The target is a carboxymuconolactone decarboxylase-like domain-containing protein from Clostridia.

Target sequence: MDFKEMMENFKKENGEIPKPLELLGQLDESLVVNHMTDMMFTYSKEAIPQKYKVLIALSAAIALGSQPCILNYTMRAKMAGASVQEIMEAFAIAKFSKAGTTLSSSLPALEWLVNNK

Starting binder: NPADGFDAEVNIYQYDDPNEMAAAVSYVDKKTGQDAAAVLINLYRDGDEWEPRAMIFVAKNATLDLEDRKALIENALDLADAEARRTLGVRIKR

All structures and effects on binding here are computed predictions, not measurements.

## Design 1: positions 15 and 42

The binder's loop residue Tyr15 rests against target Gln67, Pro68 and Leu71, while its Asn42 grazes Pro68. Does Tyr15→Phe/Asn42→Pro compromise recognition?

Yes, predicted recognition suffers, and the starting binder remains the current lead. No reliable pose emerges. Proline may disrupt its strand by removing a backbone hydrogen-bond donor, though the lost tyrosine hydroxyl could also matter.

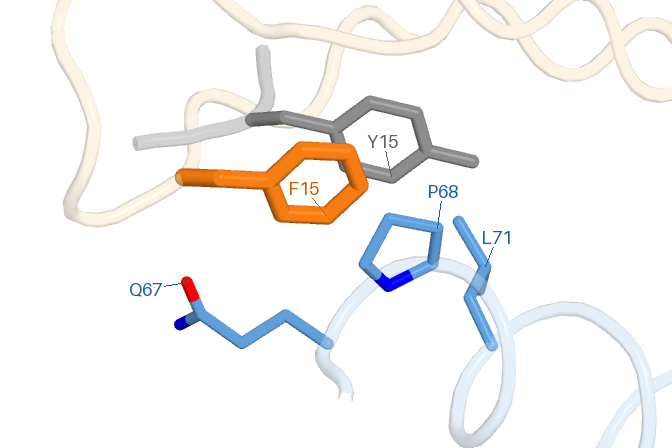
Tyr15→Phe beside target Gln67, Pro68 and Leu71, with the old side chain gray, the new one orange and target residues blue. Each close-up shows one of several predicted models, with close polar atoms joined by dashes; some don't hold up in repeat predictions, and the text doesn't count them.

## Design 2: positions 22 and 69

Binder Ala22 brushes target Leu71, and helical Arg69 forms a salt bridge with target Glu13. Would you expect Ala22→Val/Arg69→Lys to help engagement?

No, it should hinder engagement, and the docking becomes uncertain. Lysine keeps the charge but may not match arginine's reach and hydrogen bonding; alternatively, valine may crowd Leu71.

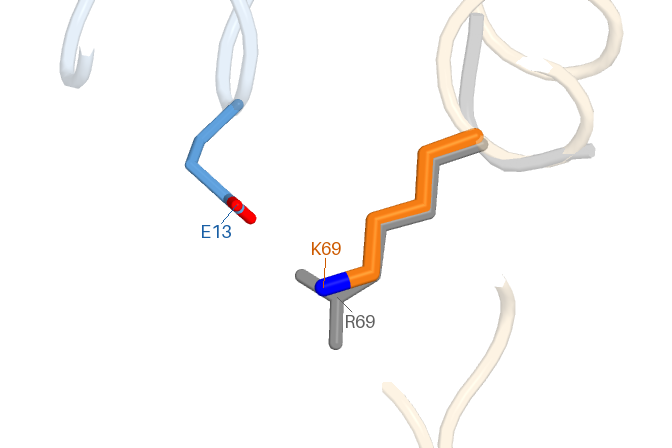
Arg69→Lys near target Glu13, overlaid on the earlier pose.

## Design 3: positions 54 and 69

Binder Ala54, on the fourth strand, lies against target Pro18, while Arg69 pairs with Glu13. What does Ala54→Tyr/Arg69→Phe do to complex formation?

Complex formation is predicted to be disfavoured, with no dependable placement. Phenylalanine cannot make the salt bridge, and tyrosine may be too large beside Pro18.

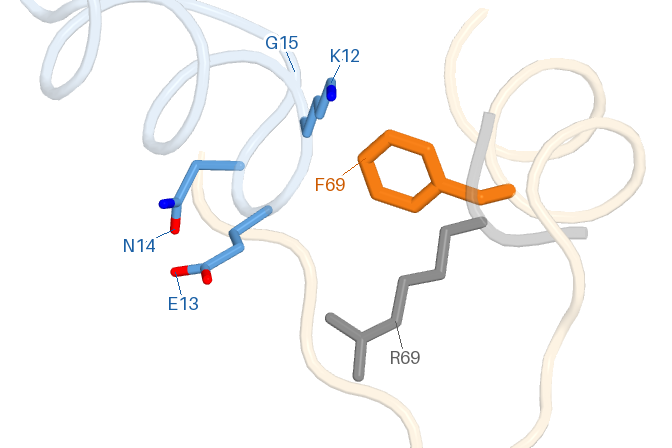
Arg69→Phe beside target Lys12, Glu13, Asn14 and Gly15.

## Design 4: positions 16 and 66

Binder Asp16, in a loop, touches target Gln67 and hydrogen-bonds to it through backbone and side chain. Helical Leu66 skims target Glu13. Does Asp16→Ser/Leu66→His strengthen the binder's hold?

No, predicted binding stays roughly where it was, and the lead is unchanged. Serine preserves the hydrogen bonding, and histidine meets target Lys12, bonding to its backbone. Reduced packing on Gln67, and between binder Tyr13 and target Leu71, may offset that gain.

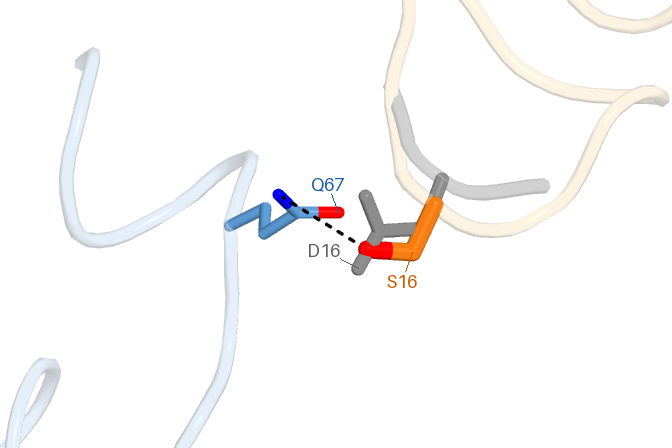
Asp16→Ser beside target Gln67.

## Design 5: positions 56 and 66

Binder Ile56, on the fourth strand, sits against target Asn72, and Leu66 is just within reach of Glu13. Is Ile56→Lys/Leu66→His likely to strengthen binding?

No, it probably weakens binding greatly, leaving no credible pose. Since His66 was tolerated in design 4, suspicion falls on lysine, which may bury a charge near target Arg76.

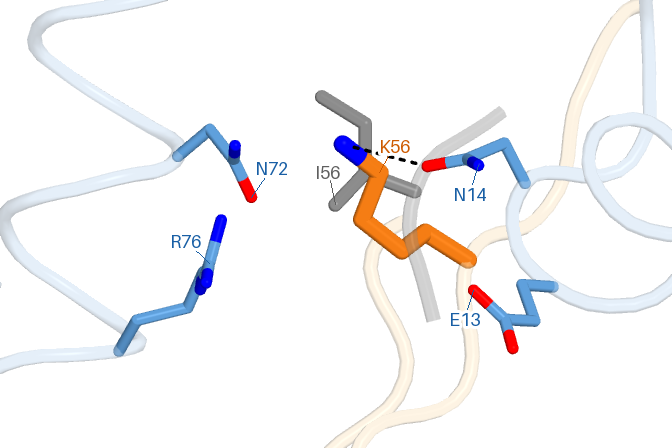
Ile56→Lys among target Glu13, Asn14, Asn72 and Arg76.

## Design 6: positions 40 and 53

Binder Leu40, on the third strand, nestles against target Leu71, Asn72 and Met75. Binder Arg53 grazes target Ile17, Pro18 and Lys19. Does Leu40→Gln/Arg53→Lys compromise recognition?

Yes, predicted recognition is severely compromised, and the binder finds no clear position. A polar amide on this largely hydrophobic helix face seems more disruptive than exchanging positive residues, although neither is tested alone.

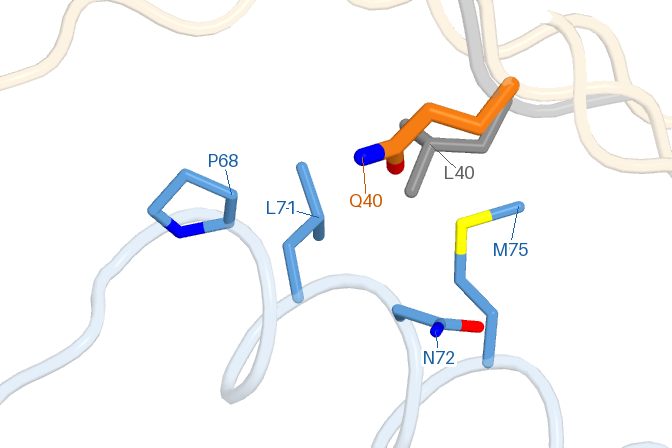
Leu40→Gln near target Pro68, Leu71, Asn72 and Met75, overlaid on the earlier pose.

## Design 7: positions 42 and 73

Binder Asn42 lightly touches target Pro68, and helical Ile73 leans on target Asn14. Would you expect Asn42→Phe/Ile73→Tyr to help engagement?

No, it should hinder engagement badly. The pose is unresolved, perhaps because one or both aromatic rings lack room.

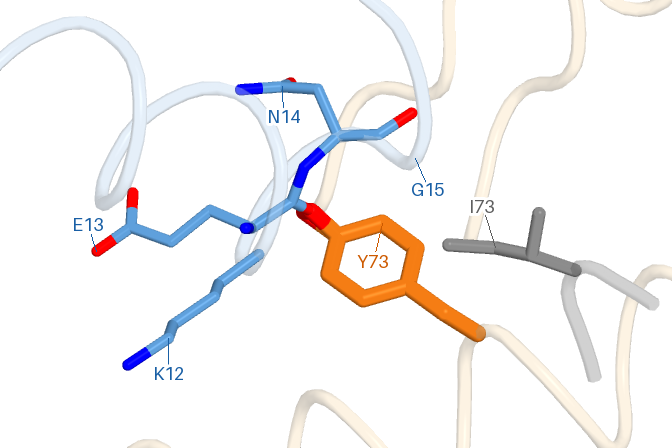
Ile73→Tyr beside target Lys12, Glu13, Asn14 and Gly15.

## Design 8: positions 42 and 55

Binder Met55, on the fourth strand, lies along target Asn14, Gly15 and Glu16, with Asn42 at the edge of Pro68. How does Asn42→Leu/Met55→Leu affect complex formation?

It is predicted to be strongly disfavoured, without a trustworthy pose. Proline, phenylalanine and leucine at 42 all accompany losses, suggesting that asparagine's polarity or shape matters despite its slight contact.

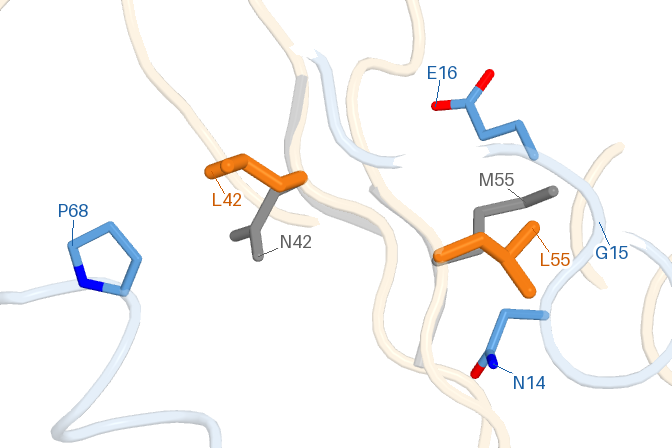
Met55→Leu/Asn42→Leu near target Asn14, Gly15, Glu16 and Pro68, overlaid on the earlier pose.

## Design 9: positions 53 and 55

Binder Arg53 skims target residues 17–19, and Met55 covers 14–16. Does Arg53→Asn/Met55→Leu strengthen the hold?

No, modelled binding is about the same, so the lead stands. Asn53 makes a backbone-to-backbone hydrogen bond with target Lys19, while Leu55 keeps Asn14 and Glu16 but loses Gly15. This tolerance of Leu55 points toward Asn42→Leu as the problem in design 8.

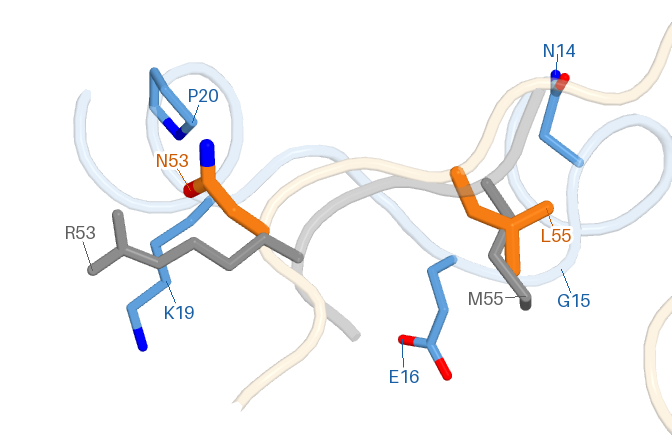
Arg53→Asn/Met55→Leu beside target Asn14, Gly15, Glu16, Lys19 and Pro20.

## Design 10: positions 24 and 37

On neighbouring binder strands, Ala24 contacts target Met75 and Ala37 brushes Met79. Is Ala24→Trp/Ala37→Glu likely to strengthen binding?

No, it probably weakens binding sharply, and no convincing complex forms. Tryptophan may overfill the space at Met75, and glutamate may put an unwelcome charge beside Met79.

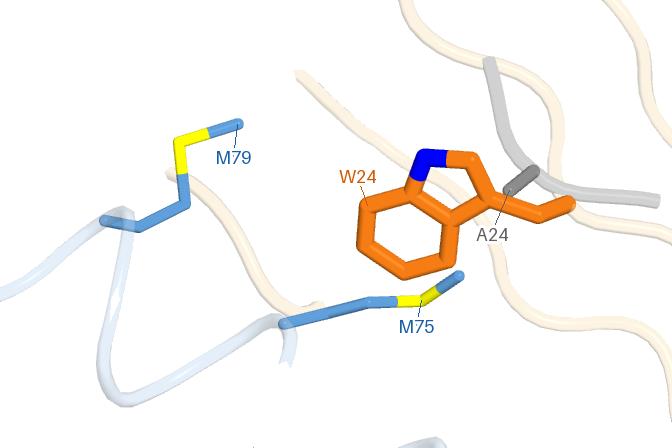
Ala24→Trp beside target Met75 and Met79.

## Design 11: positions 15 and 52

Binder Tyr15 covers target Gln67, Pro68 and Leu71, while binder Pro52 grazes Glu16. Does Tyr15→His/Pro52→Glu compromise recognition?

Yes, recognition is predicted to decline, with the placement uncertain. Histidine offers less packing surface, and the new glutamate could repel target Glu16.

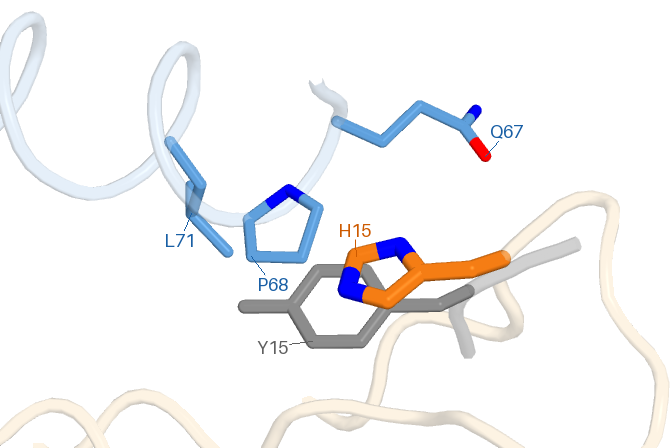
Tyr15→His beside target Gln67, Pro68 and Leu71.

## Design 12: positions 39 and 58

Binder Val39, on the third strand, skims target Met75. Val58, on the fourth, presses against Arg76 and Met79. Would you expect Val39→Lys/Val58→Pro to help engagement?

Yes, it should help, and this becomes the current lead. Both new residues touch only lightly: Lys39 at Asn14 and Met75, Pro58 at Met79. However, binder Asp35 and Ala38 now reach Met79, and Arg53 forms a salt bridge with target Glu22, while Tyr13, Ala54 and Met55 lose some packing. Proline may reshape the strand and reseat the binder, but its contribution is not isolated.

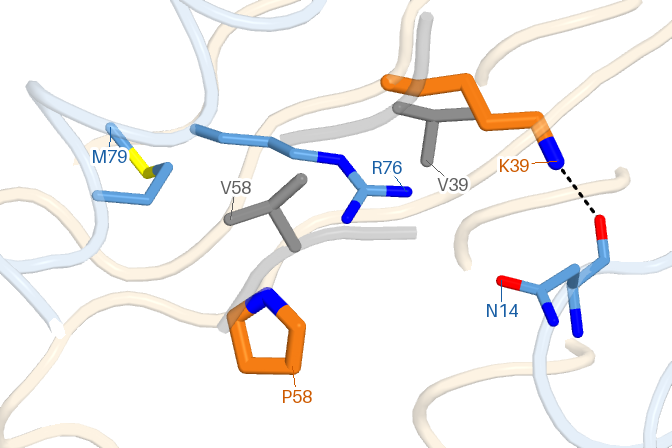
Val58→Pro/Val39→Lys near target Asn14, Arg76 and Met79.

## Design 13: positions 54 and 60

In the new lead, Ala54 brushes target Asn14 and Glu16. Loop residue Lys60 touches target Ala80 and bonds backbone-to-backbone with Met79. What does Ala54→Gly/Lys60→His do to complex formation?

It is predicted to leave formation about unchanged, and is not kept. The pose shifts, with Gly54 grazing Pro18 and Pro20 and His60 grazing Met79. Gains such as a salt bridge from binder Lys39 to Glu16 may balance the lost Glu22 bridge and binder Phe57's lost packing on Met75 and Arg76.

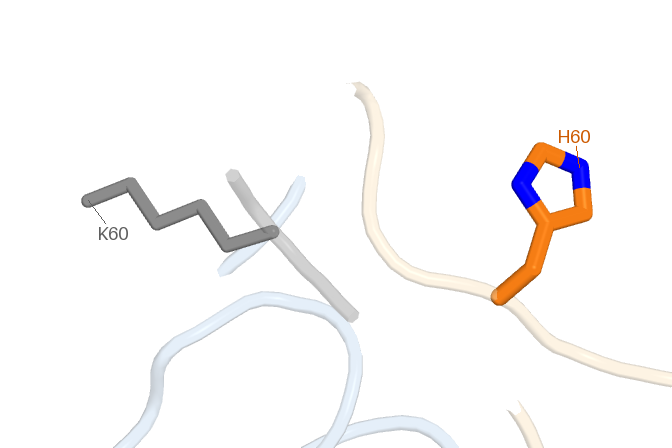
Lys60→His, with the old binder overlaid on the new pose and no target residue close enough to draw.

## Design 14: positions 15 and 51

Binder Tyr15 still spans target Gln67, Pro68 and Leu71, and Glu51, on the fourth strand, just reaches target Lys19. Does Tyr15→Leu/Glu51→Met strengthen the hold?

No, predicted binding gets much weaker. Leu15 misses Leu71, although Tyr13 now reaches it, and Met51 has no lasting contact. Binder Asp16 loses a hydrogen bond to Gln67, and the Glu22 bridge disappears. Both the tyrosine's shape and the negative charge near Lys19 may be missed.

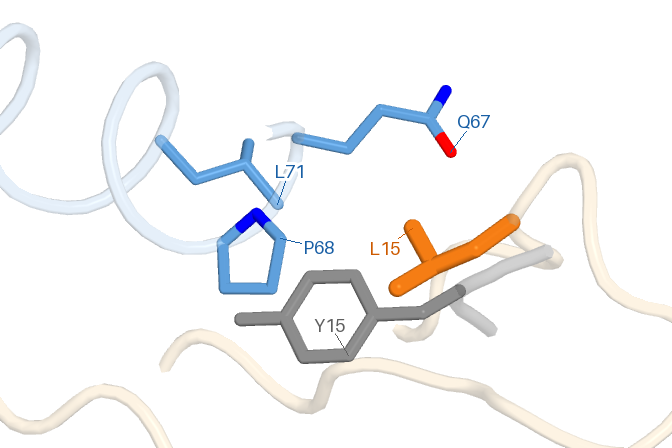
Tyr15→Leu beside target Gln67, Pro68 and Leu71.

## Design 15: positions 8 and 39

Binder Ala8, on the first strand, has no steady target contact, and Lys39 grazes target Asn14 and Met75. Is Ala8→Gly/Lys39→Val likely to strengthen binding?

Yes, a large gain is predicted, making this the current lead. Gly8 stays out of contact and Val39 only brushes Met75, but binder Leu66 now packs against target Glu13, and Arg69 bonds to that residue's backbone. Valine may suit the strand better, or glycine may let the fold adjust; the contacts cannot decide.

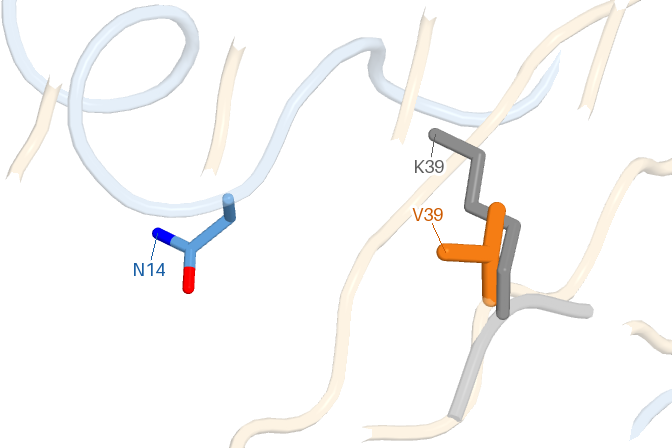
Lys39→Val near target Asn14.

## Design 16: positions 58 and 60

Binder Pro58 skims target Met79, while Lys60 bonds to its backbone and touches Ala80. Does Pro58→Val/Lys60→Val compromise recognition?

Yes, predicted recognition falls steeply. Val58 regains Arg76 and Met79, and Val60 packs on Met79 but loses the backbone bond. Despite some gains elsewhere, binder Asp35 and Ala38 leave Met79, and Tyr44 loses its bond to target Lys19's backbone. This partly reverses design 12, supporting a positioning role for proline, though Val60 may share responsibility.

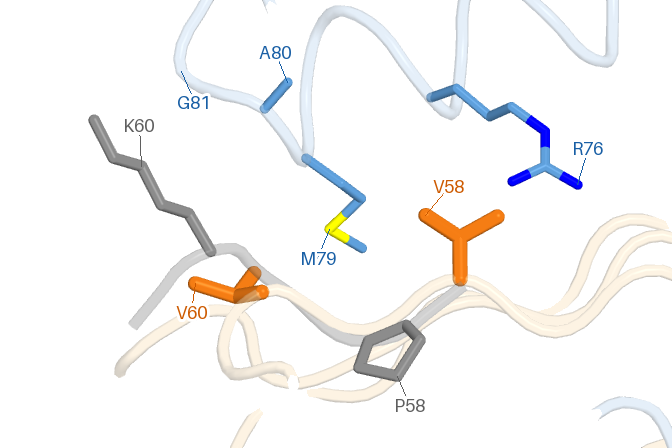
Lys60→Val/Pro58→Val beside target Arg76, Met79, Ala80 and Gly81.

## Design 17: positions 13 and 16

Binder Tyr13, on the first strand, grazes target Leu71, and Asp16 touches and hydrogen-bonds to Gln67. Would you expect Tyr13→Met/Asp16→Gln to help engagement?

No, predicted engagement seems unaffected, so the lead stays. Met13 packs against Leu71, and Gln16 retains packing and the backbone bond to Gln67. Losing the side-chain bond, along with Tyr44's contacts to target Lys19 and Pro20, may cancel the gain.

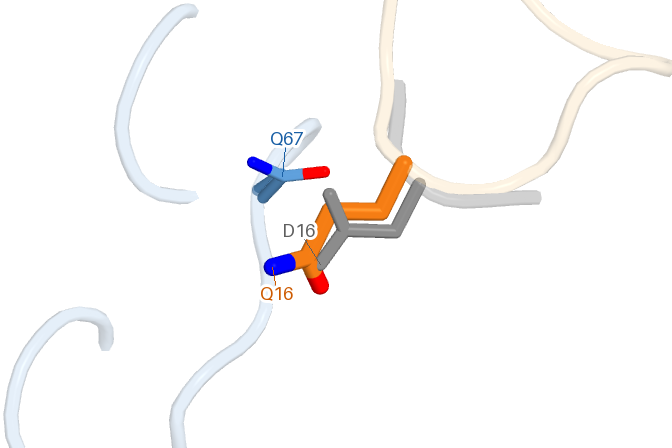
Asp16→Gln beside target Gln67.

## What this target wants

Design 15 is best overall. It carries Ala8→Gly/Val58→Pro and is predicted to bind far better than the start.

Its sequence: NPADGFDGEVNIYQYDDPNEMAAAVSYVDKKTGQDAAAVLINLYRDGDEWEPRAMIFPAKNATLDLEDRKALIENALDLADAEARRTLGVRIKR

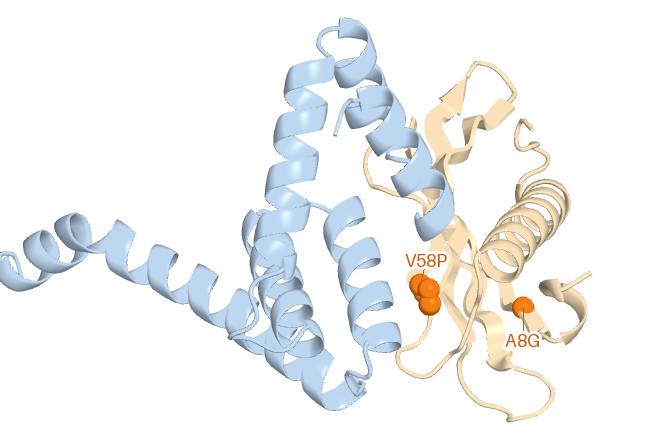
The final complex, with the target pale blue, the binder pale orange and the changed side chains as orange spheres.

Because mutations come in pairs, individual preferences remain inferences. Along the target helix from Gln67 to Ala80, the predictions favour tyrosine at binder position 15, small Ala24 and Ala38, and hydrophobic Leu40 and Phe57. Pro58 appears to help seat the binder, with Asp35 pairing with target Lys78 and Lys60 bonding to Met79's backbone. Position 16 accepts several polar residues that keep its backbone bond to Gln67.

Along target residues 12–22, the predictions favour complementary charges: binder Arg69 with Glu13, Glu51 with Lys19 and, less critically, Arg53 with Glu22. Binder Ala54 and Ile56 bond backbone-to-backbone with Glu16 and Asn14, while Tyr44 holds Lys19 and Pro20.

The predictions argue for keeping binder Asn42 and Val39, and against bulky rings at 24, 54 or 73, polar or charged replacements at 40 or 56, and substitutes for Tyr15 or Arg69.